# Reshaping a nanobody against CheX

An arginine projects from a helix of the chemotaxis protein CheX, offering a long stem to pack against and a charged tip for polar partners. What does a nanobody need to fit this residue and its surroundings?

The target, from Alphaproteobacteria: MSELAAPAVVSLSPVLDLQAAEPLRAELMALRGRPLTLDASQVTRLGGLCLQVLMSARKMWAEDGHSLTVDQPSSGFSEQLAAFGEPELQFGA

The starting nanobody: EVQLVESGGGLVKPGGSLRLSCAASGFLIGFSGMAWFRQAPGKEREFVSKIDFDGSTKYADSVKGRFTISRDNAKNSLYLQMNSLRAEDTAVYYCARNGDLSYTGFNIWGQGTLVTVSS

A model of the two together, with the target as the first chain:
Amino acid sequence: MSELAAPAVVSLSPVLDLQAAEPLRAELMALRGRPLTLDASQVTRLGGLCLQVLMSARKMWAEDGHSLTVDQPSSGFSEQLAAFGEPELQFGA
Amino acid sequence: EVQLVESGGGLVKPGGSLRLSCAASGFLIGFSGMAWFRQAPGKEREFVSKIDFDGSTKYADSVKGRFTISRDNAKNSLYLQMNSLRAEDTAVYYCARNGDLSYTGFNIWGQGTLVTVSS
């Protein structure tokens, strides 16, 4: 590739609950193939299914050789993420 | 605002240990590739260790078996445990966030913390 692609930027919805999971997954899949920055500044609620969607996307982006980052996490996002009891989802390992 | 702040550097005798910390703000460390680099006076910055989002790690040959990279996603912090320190480990240590794999290099750096290994 003779030039670098600019990262796509997606603002995450404030409520990432059960019903938001499939729309989130579909939106991310449409952006696959380029670096992705997720703006988490507006997120007030993060459900486990949406977290799984994000973790799966992170793995897919890594397989493609692209970064996926979560920037500007609100305190609510960070608290919800820390509160999940699944260590491998919470710590990435 | 995206920031990395290192701490834990200091003076230690050969054979000693130190644990460096890097506090990240403005992004989630658990979704990012993170690394430690070091720069001795008059030398180029060199790779020390990295940890990817999935927890996989890599080390420079000069530090394998002595240094351990880790992170704590709940504290949004990166660590470097340095054991069996030698005079040649004296350097300013930097933490960094890895950029896209299609780019060369790291896009966010801390200010550095000085480690001095001396008798």

All structures and binding effects here are computed, not measured. Numbering is sequential along each chain, without an antibody scheme.

The arginine is CheX R58, and the binder's F31 (CDR1) and F53 (CDR2) rest against it. Binder L28 hydrogen-bonds backbone to backbone with CheX V70, while binder R97 (CDR3) forms a salt bridge with CheX D71. Each step changes the parent, the best binder so far. Residues belong to the binder unless marked as CheX's.

## S32->A/G33->V/Y103->N

Problem: Would you expect S32->A/G33->V/Y103->N to destabilise the complex?

Solution: No, predicted stability stays about the same, and we keep the parent. Positions 32 and 33 only graze CheX to begin with, and V33 still just brushes CheX R58. The pose shifts and position 103 loses CheX L4, suggesting that contact is dispensable.

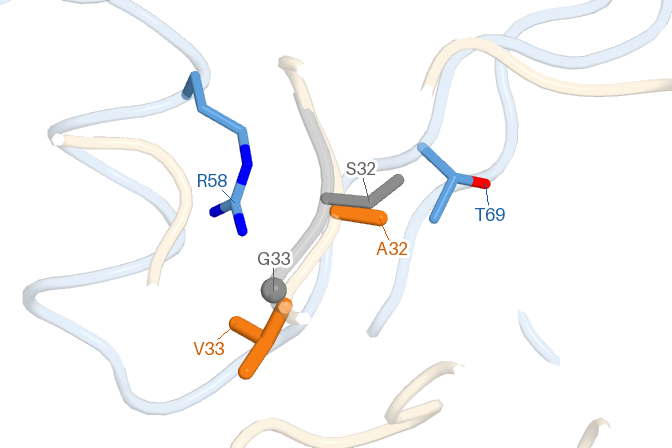
S32->A/G33->V near CheX R58 and T69, with old side chains gray, new ones orange and target residues blue. These views use one predicted model apiece and draw its polar contacts as dashes; the text goes by what most predictions agree on, which may be fewer bonds.

## F53->Y

Problem: How would F53->Y change engagement with CheX?

Solution: Modelled engagement is essentially unchanged, so the parent stays. Either ring lies against CheX R58, K59 and A62. Y53 and G30 gain backbone hydrogen bonds to that arginine, without evident benefit.

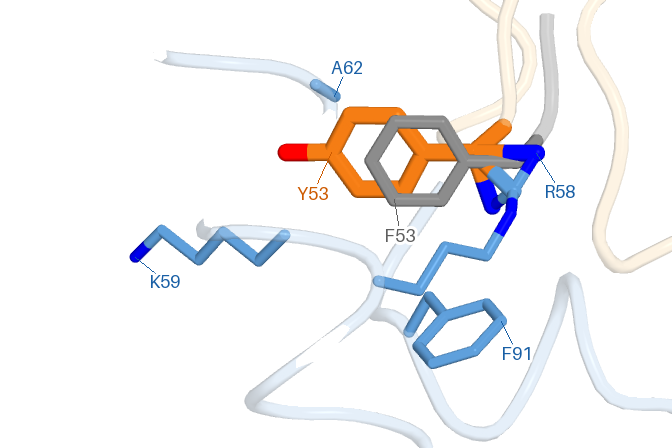
F53->Y beside CheX R58, K59, A62 and F91.

## L28->I/F53->Y/Y103->M

Problem: Which binds more tightly, L28->I/F53->Y/Y103->M or the parent?

Solution: The variant is predicted to, and becomes the parent. I28 keeps the backbone bond and hydrophobic packing with CheX V70, P73 and L81, though here it misses CheX F77. Y53 packs as phenylalanine does, and M103 leaves CheX L4. Isoleucine's branching may suit an extended backbone, but these changes share the credit.

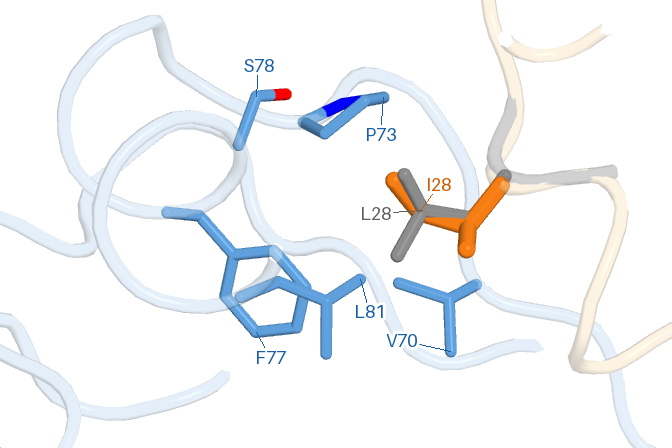
L28->I among CheX V70, P73, F77 and L81.

## F27->W/D100->I

Problem: Does F27->W/D100->I hold onto CheX as well as before?

Solution: No, the predicted hold is far poorer, with no reliable placement. In the parent, F27 leans on CheX D71 and D100 grazes CheX S67. A larger ring might not fit, or isoleucine might suit the polar surroundings poorly; we cannot separate the two.

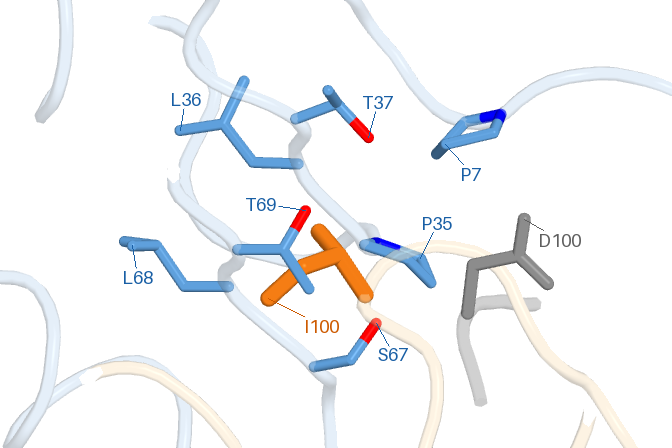
D100->I overlaid on the parent's pose, near CheX P35, S67 and T69.

## S102->K

Problem: May I ask whether S102->K reduces the binder's hold?

Solution: No, the computed hold becomes firmer, and we carry K102 forward. Neither serine nor lysine touches CheX steadily here, and the backbone bond to CheX R58 merely passes from G30 to F31. The contacts do not explain this gain.

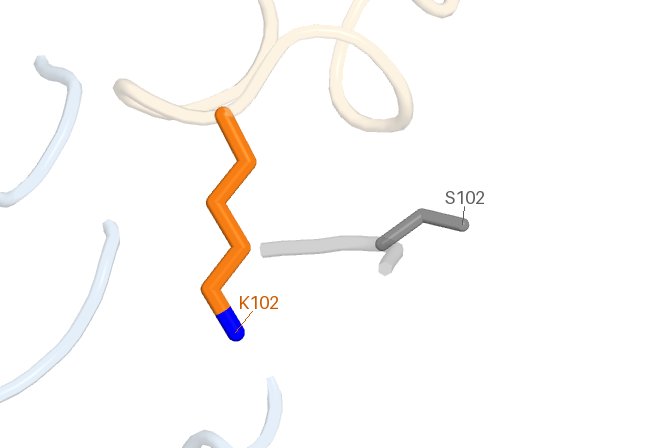
S102->K, with the old binder laid onto the new pose and no target residue near enough to draw.

## G99->L

Problem: Would you expect G99->L to destabilise the complex?

Solution: Yes, it is predicted to, so glycine stays. Leucine adds packing with CheX L4 and further backbone bonding with CheX S67. However, Y53 loses CheX K59, and the bond to CheX R58 returns from F31 to G30. Perhaps the loop needs glycine's flexibility more than extra contacts.

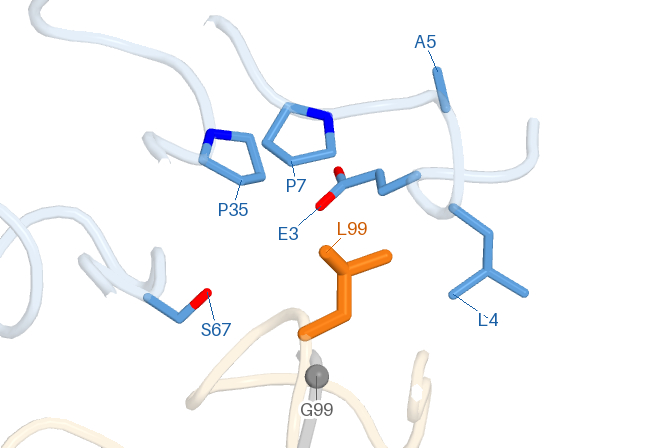
G99->L near CheX L4, P35 and S67.

## G26->F/D54->F/G99->H

Problem: How would G26->F/D54->F/G99->H change engagement?

Solution: It greatly weakens predicted engagement, leaving the pose uncertain. The parent's G26 and G99 make backbone bonds to CheX Q72 and S67 respectively, while D54 skims CheX F91. Bulky rings may disrupt this arrangement. Losing G99 is again a suspect, though not isolated here.

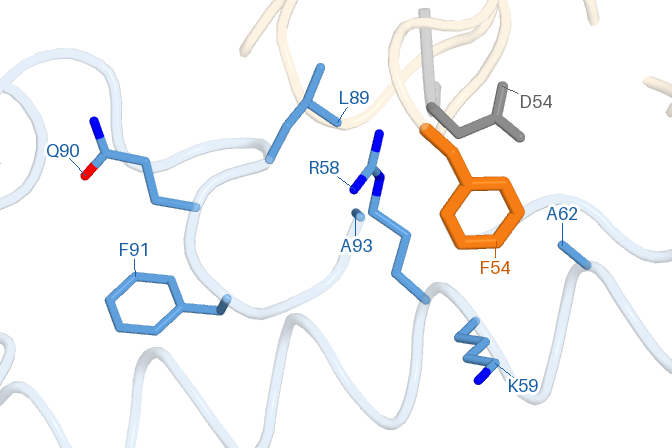
D54->F near CheX R58, K59, L89 and F91.

## G26->T

Problem: Compare G26->T with the parent: which binds more tightly?

Solution: The variant, by prediction, and it becomes the parent. Threonine preserves the backbone bond to CheX Q72, while G99 loses its bond to CheX S67. No new contact explains the gain; threonine may restrict a flexible stretch to a useful shape.

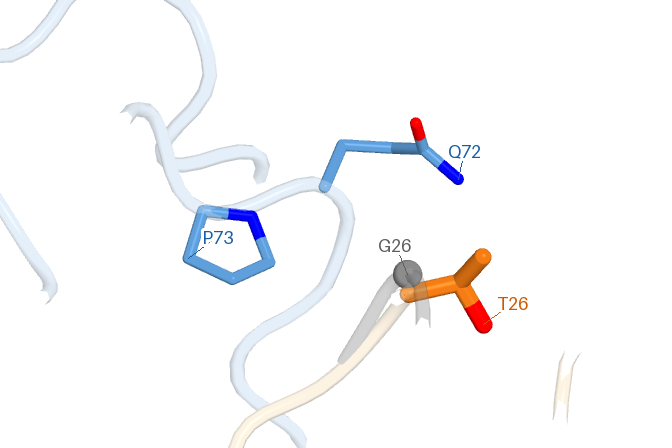
G26->T beside CheX Q72 and P73.

## I28->L/L101->P

Problem: Does I28->L/L101->P still hold on as well?

Solution: No, it is expected to hold far less well, and no trustworthy pose emerges. The parent's I28 nestles among CheX V70, P73, F77 and L81, and L101 covers CheX A62, G65 and H66. Both patches change together, so we cannot assign blame.

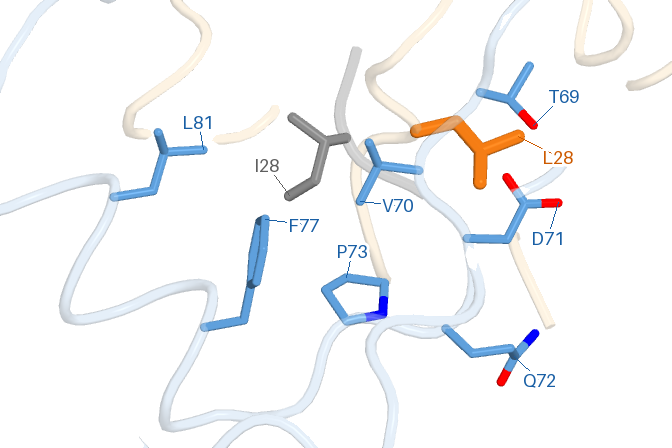
I28->L overlaid on the parent's pose, among CheX V70, P73, F77 and L81.

## I28->L/N98->D/L101->P

Problem: Does I28->L/N98->D/L101->P loosen the binder's hold?

Solution: Yes, the modelled hold is greatly reduced. L28 keeps isoleucine's partners, D98 makes no lasting contact, and P101 trades CheX A62 for S67. F31 gains CheX L68, while K102 loses a backbone bond it has with CheX G65 in the parent. These modest differences hardly explain so large a drop.

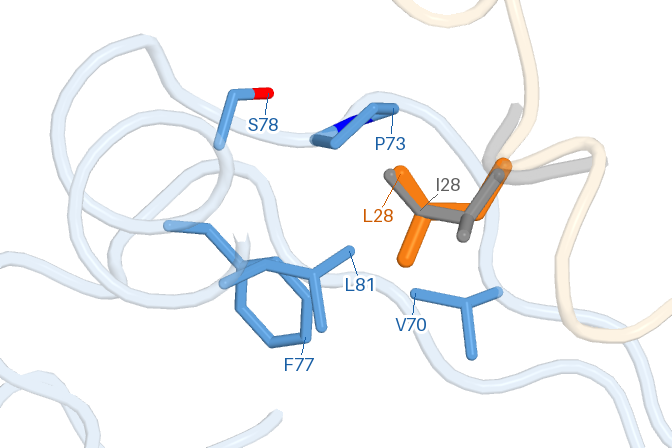
I28->L beside CheX V70, P73, F77 and L81.

## I28->L/T104->D

Problem: Should we expect I28->L/T104->D to destabilise the complex?

Solution: Yes, predicted stability falls sharply. L28 retains the same partners and D104 has none, but CDR3 loosens: D100 and L101 lose their bond and packing with CheX H66, and K102 its bond to CheX G65. I28->L recurs in all three recent losses, suggesting that shape matters at 28, although it never changes alone.

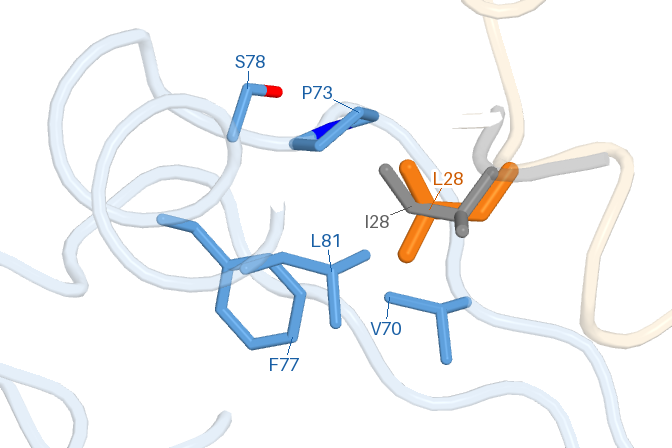
I28->L with CheX V70, P73, F77, S78 and L81.

## L101->P/G105->S

Problem: What does L101->P/G105->S do to engagement?

Solution: Computed engagement stays about level, and the parent remains. P101 keeps CheX G65 and H66 but leaves A62, and S105 has no steady partner. The D100 and K102 hydrogen bonds vanish again, now without evident cost. Proline therefore looks tolerable, which deepens our suspicion of L28.

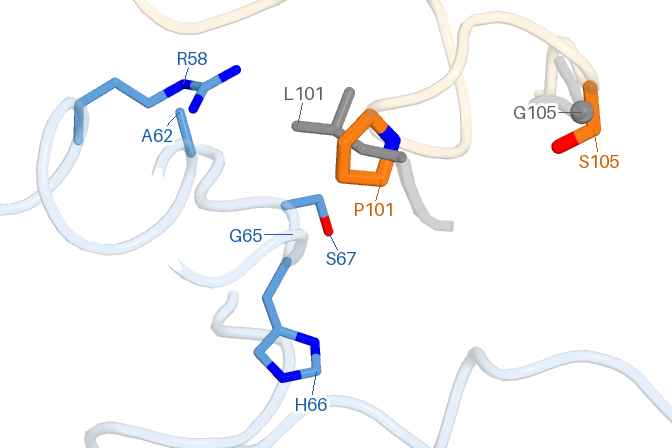
L101->P/G105->S with CheX A62, G65, H66 and S67.

## G33->D/L101->P

Problem: Which binds more tightly, G33->D/L101->P or the parent?

Solution: The variant is predicted to, and both changes carry forward. Where glycine only grazes CheX R58, D33 forms a salt bridge. P101 lies along CheX G65, H66 and S67, F31 gains CheX L89, and K102 loses its backbone bond. Charge pairing is the likeliest cause, given proline's neutral showing beside S105, but D33 is not tested alone.

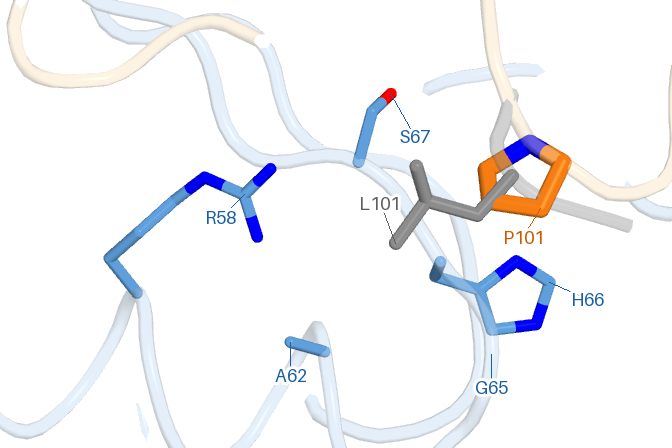
L101->P near CheX R58, G65, H66 and S67.

## T26->G/Y53->F/P101->F

Problem: Does T26->G/Y53->F/P101->F hold on as well as the parent?

Solution: No, its predicted hold is weaker. Positions 26 and 53 keep their contacts, but F101 leaves the CheX G65–S67 loop and F31 loses CheX L89. A new hydrogen bond from N73 to CheX E88 does not compensate. Undoing the helpful threonine and losing loop packing may both contribute.

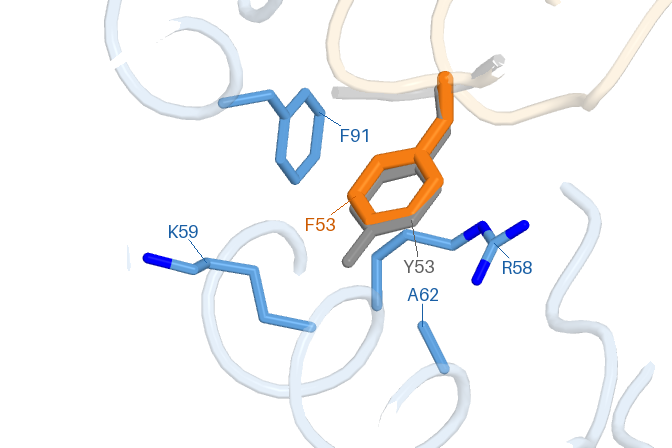
Y53->F against CheX R58, K59, A62 and F91.

## D33->I/Y53->F

Problem: If I may ask, does D33->I/Y53->F reduce the hold?

Solution: Yes, the computed hold drops greatly. Isoleucine cannot make the salt bridge, and the pose shifts. F53 loses CheX F91, while F31 loses CheX M55 and L89 and its bond to CheX R58. Since the two rings at 53 look equivalent earlier, losing aspartate is the likelier cause.

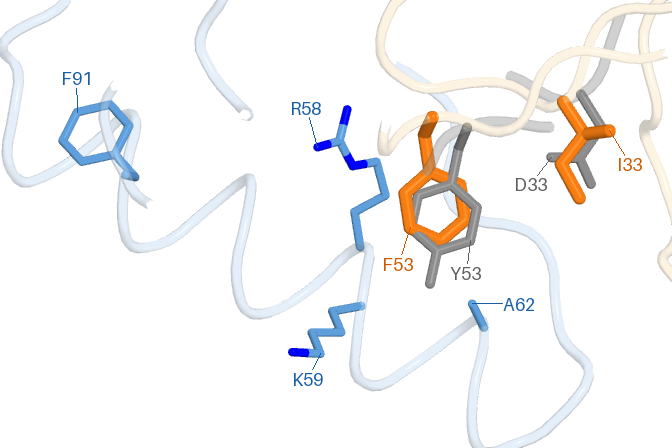
D33->I/Y53->F near CheX R58, K59, A62 and F91.

## F27->K/I28->V/G55->L

Problem: Would you expect F27->K/I28->V/G55->L to destabilise the complex?

Solution: Yes, severely in the prediction, which offers no dependable pose. Lysine removes the ring resting on CheX D71, and valine offers less bulk to the hydrophobic patch around CheX V70. Either could matter, as could replacing the flexible G55, despite its lack of steady contacts.

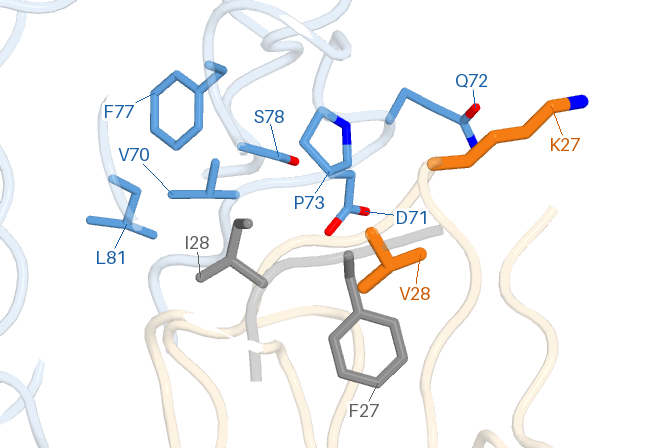
F27->K/I28->V overlaid on the parent's pose, near CheX V70, D71, P73 and L81.

## F27->Y/D100->H/K102->M

Problem: How would F27->Y/D100->H/K102->M alter engagement?

Solution: Predicted engagement is far weaker, and the placement is unresolved. The parent's D100 packs against CheX P35 and hydrogen-bonds to CheX H66 and the S67 backbone; K102 also touches that histidine. The replacements may upset this polar fit, while tyrosine adds a hydroxyl to the ring beside CheX D71.

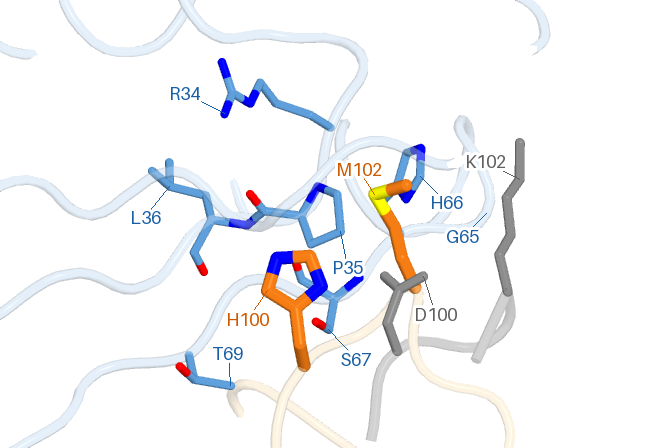
D100->H/K102->M overlaid on the parent's pose, near CheX P35, H66 and S67.

## G30->M/P101->H

Problem: Compare G30->M/P101->H with the parent: which binds more tightly?

Solution: The parent, by a wide predicted margin. G30 only skims CheX L89 and F91, whereas M30 reaches CheX L81 and P87 in a shifted pose. H101 leaves the target loop and just grazes CheX A62. F31 loses CheX L89, and both F31 and Y53 lose CheX F91. Added bulk at either position may displace the binder.

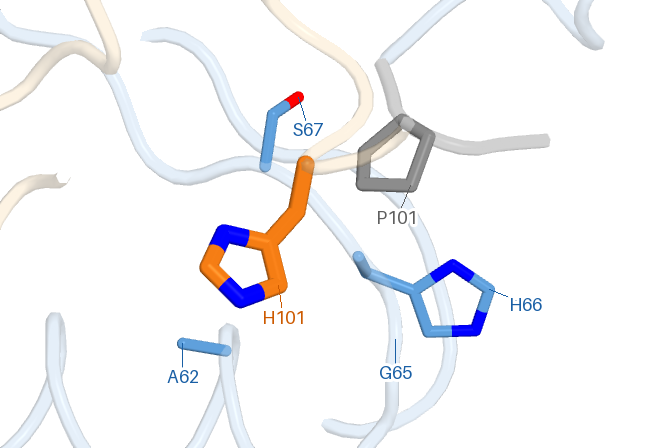
P101->H beside CheX A62, G65, H66 and S67.

## What CheX asks of a binder

The best design comes from the G33->D/L101->P step and carries G26->T/L28->I/G33->D/F53->Y/L101->P/S102->K/Y103->M. It is predicted to bind far better than the start, with a confidently modelled interface.

Its sequence: EVQLVESGGGLVKPGGSLRLSCAASTFIIGFSDMAWFRQAPGKEREFVSKIDYDGSTKYADSVKGRFTISRDNAKNSLYLQMNSLRAEDTAVYYCARNGDPKMTGFNIWGQGTLVTVSS

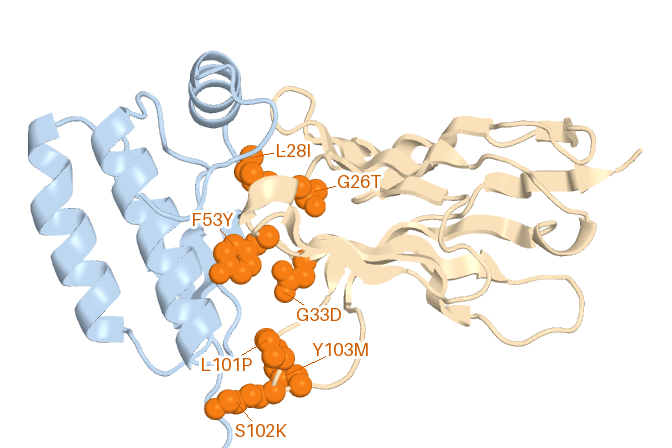
The whole final complex, with CheX pale blue, the binder pale orange and side chains that differ from the start as orange spheres.

Around CheX R58, the predictions favor aspartate at 33 to pair with the charge, and aromatic rings at 31 and 53 to cover the stem and neighbouring helix. Along the CheX strand, they favor threonine at 26 and isoleucine at 28, both bonded through the backbone, with I28 filling the hydrophobic patch. F27 and R97 meet CheX D71, although R97, like F31, is never varied.

At the CheX G65–S67 loop, the favored design has glycine at 99, aspartate at 100 and lysine at 102, with proline or leucine fitting at 101. The predictions argue against bulk at 99 and, from combined changes only, against bulk at 30, aromatic rings at 101, leucine or valine at 28, and replacing F27, D33 or D100.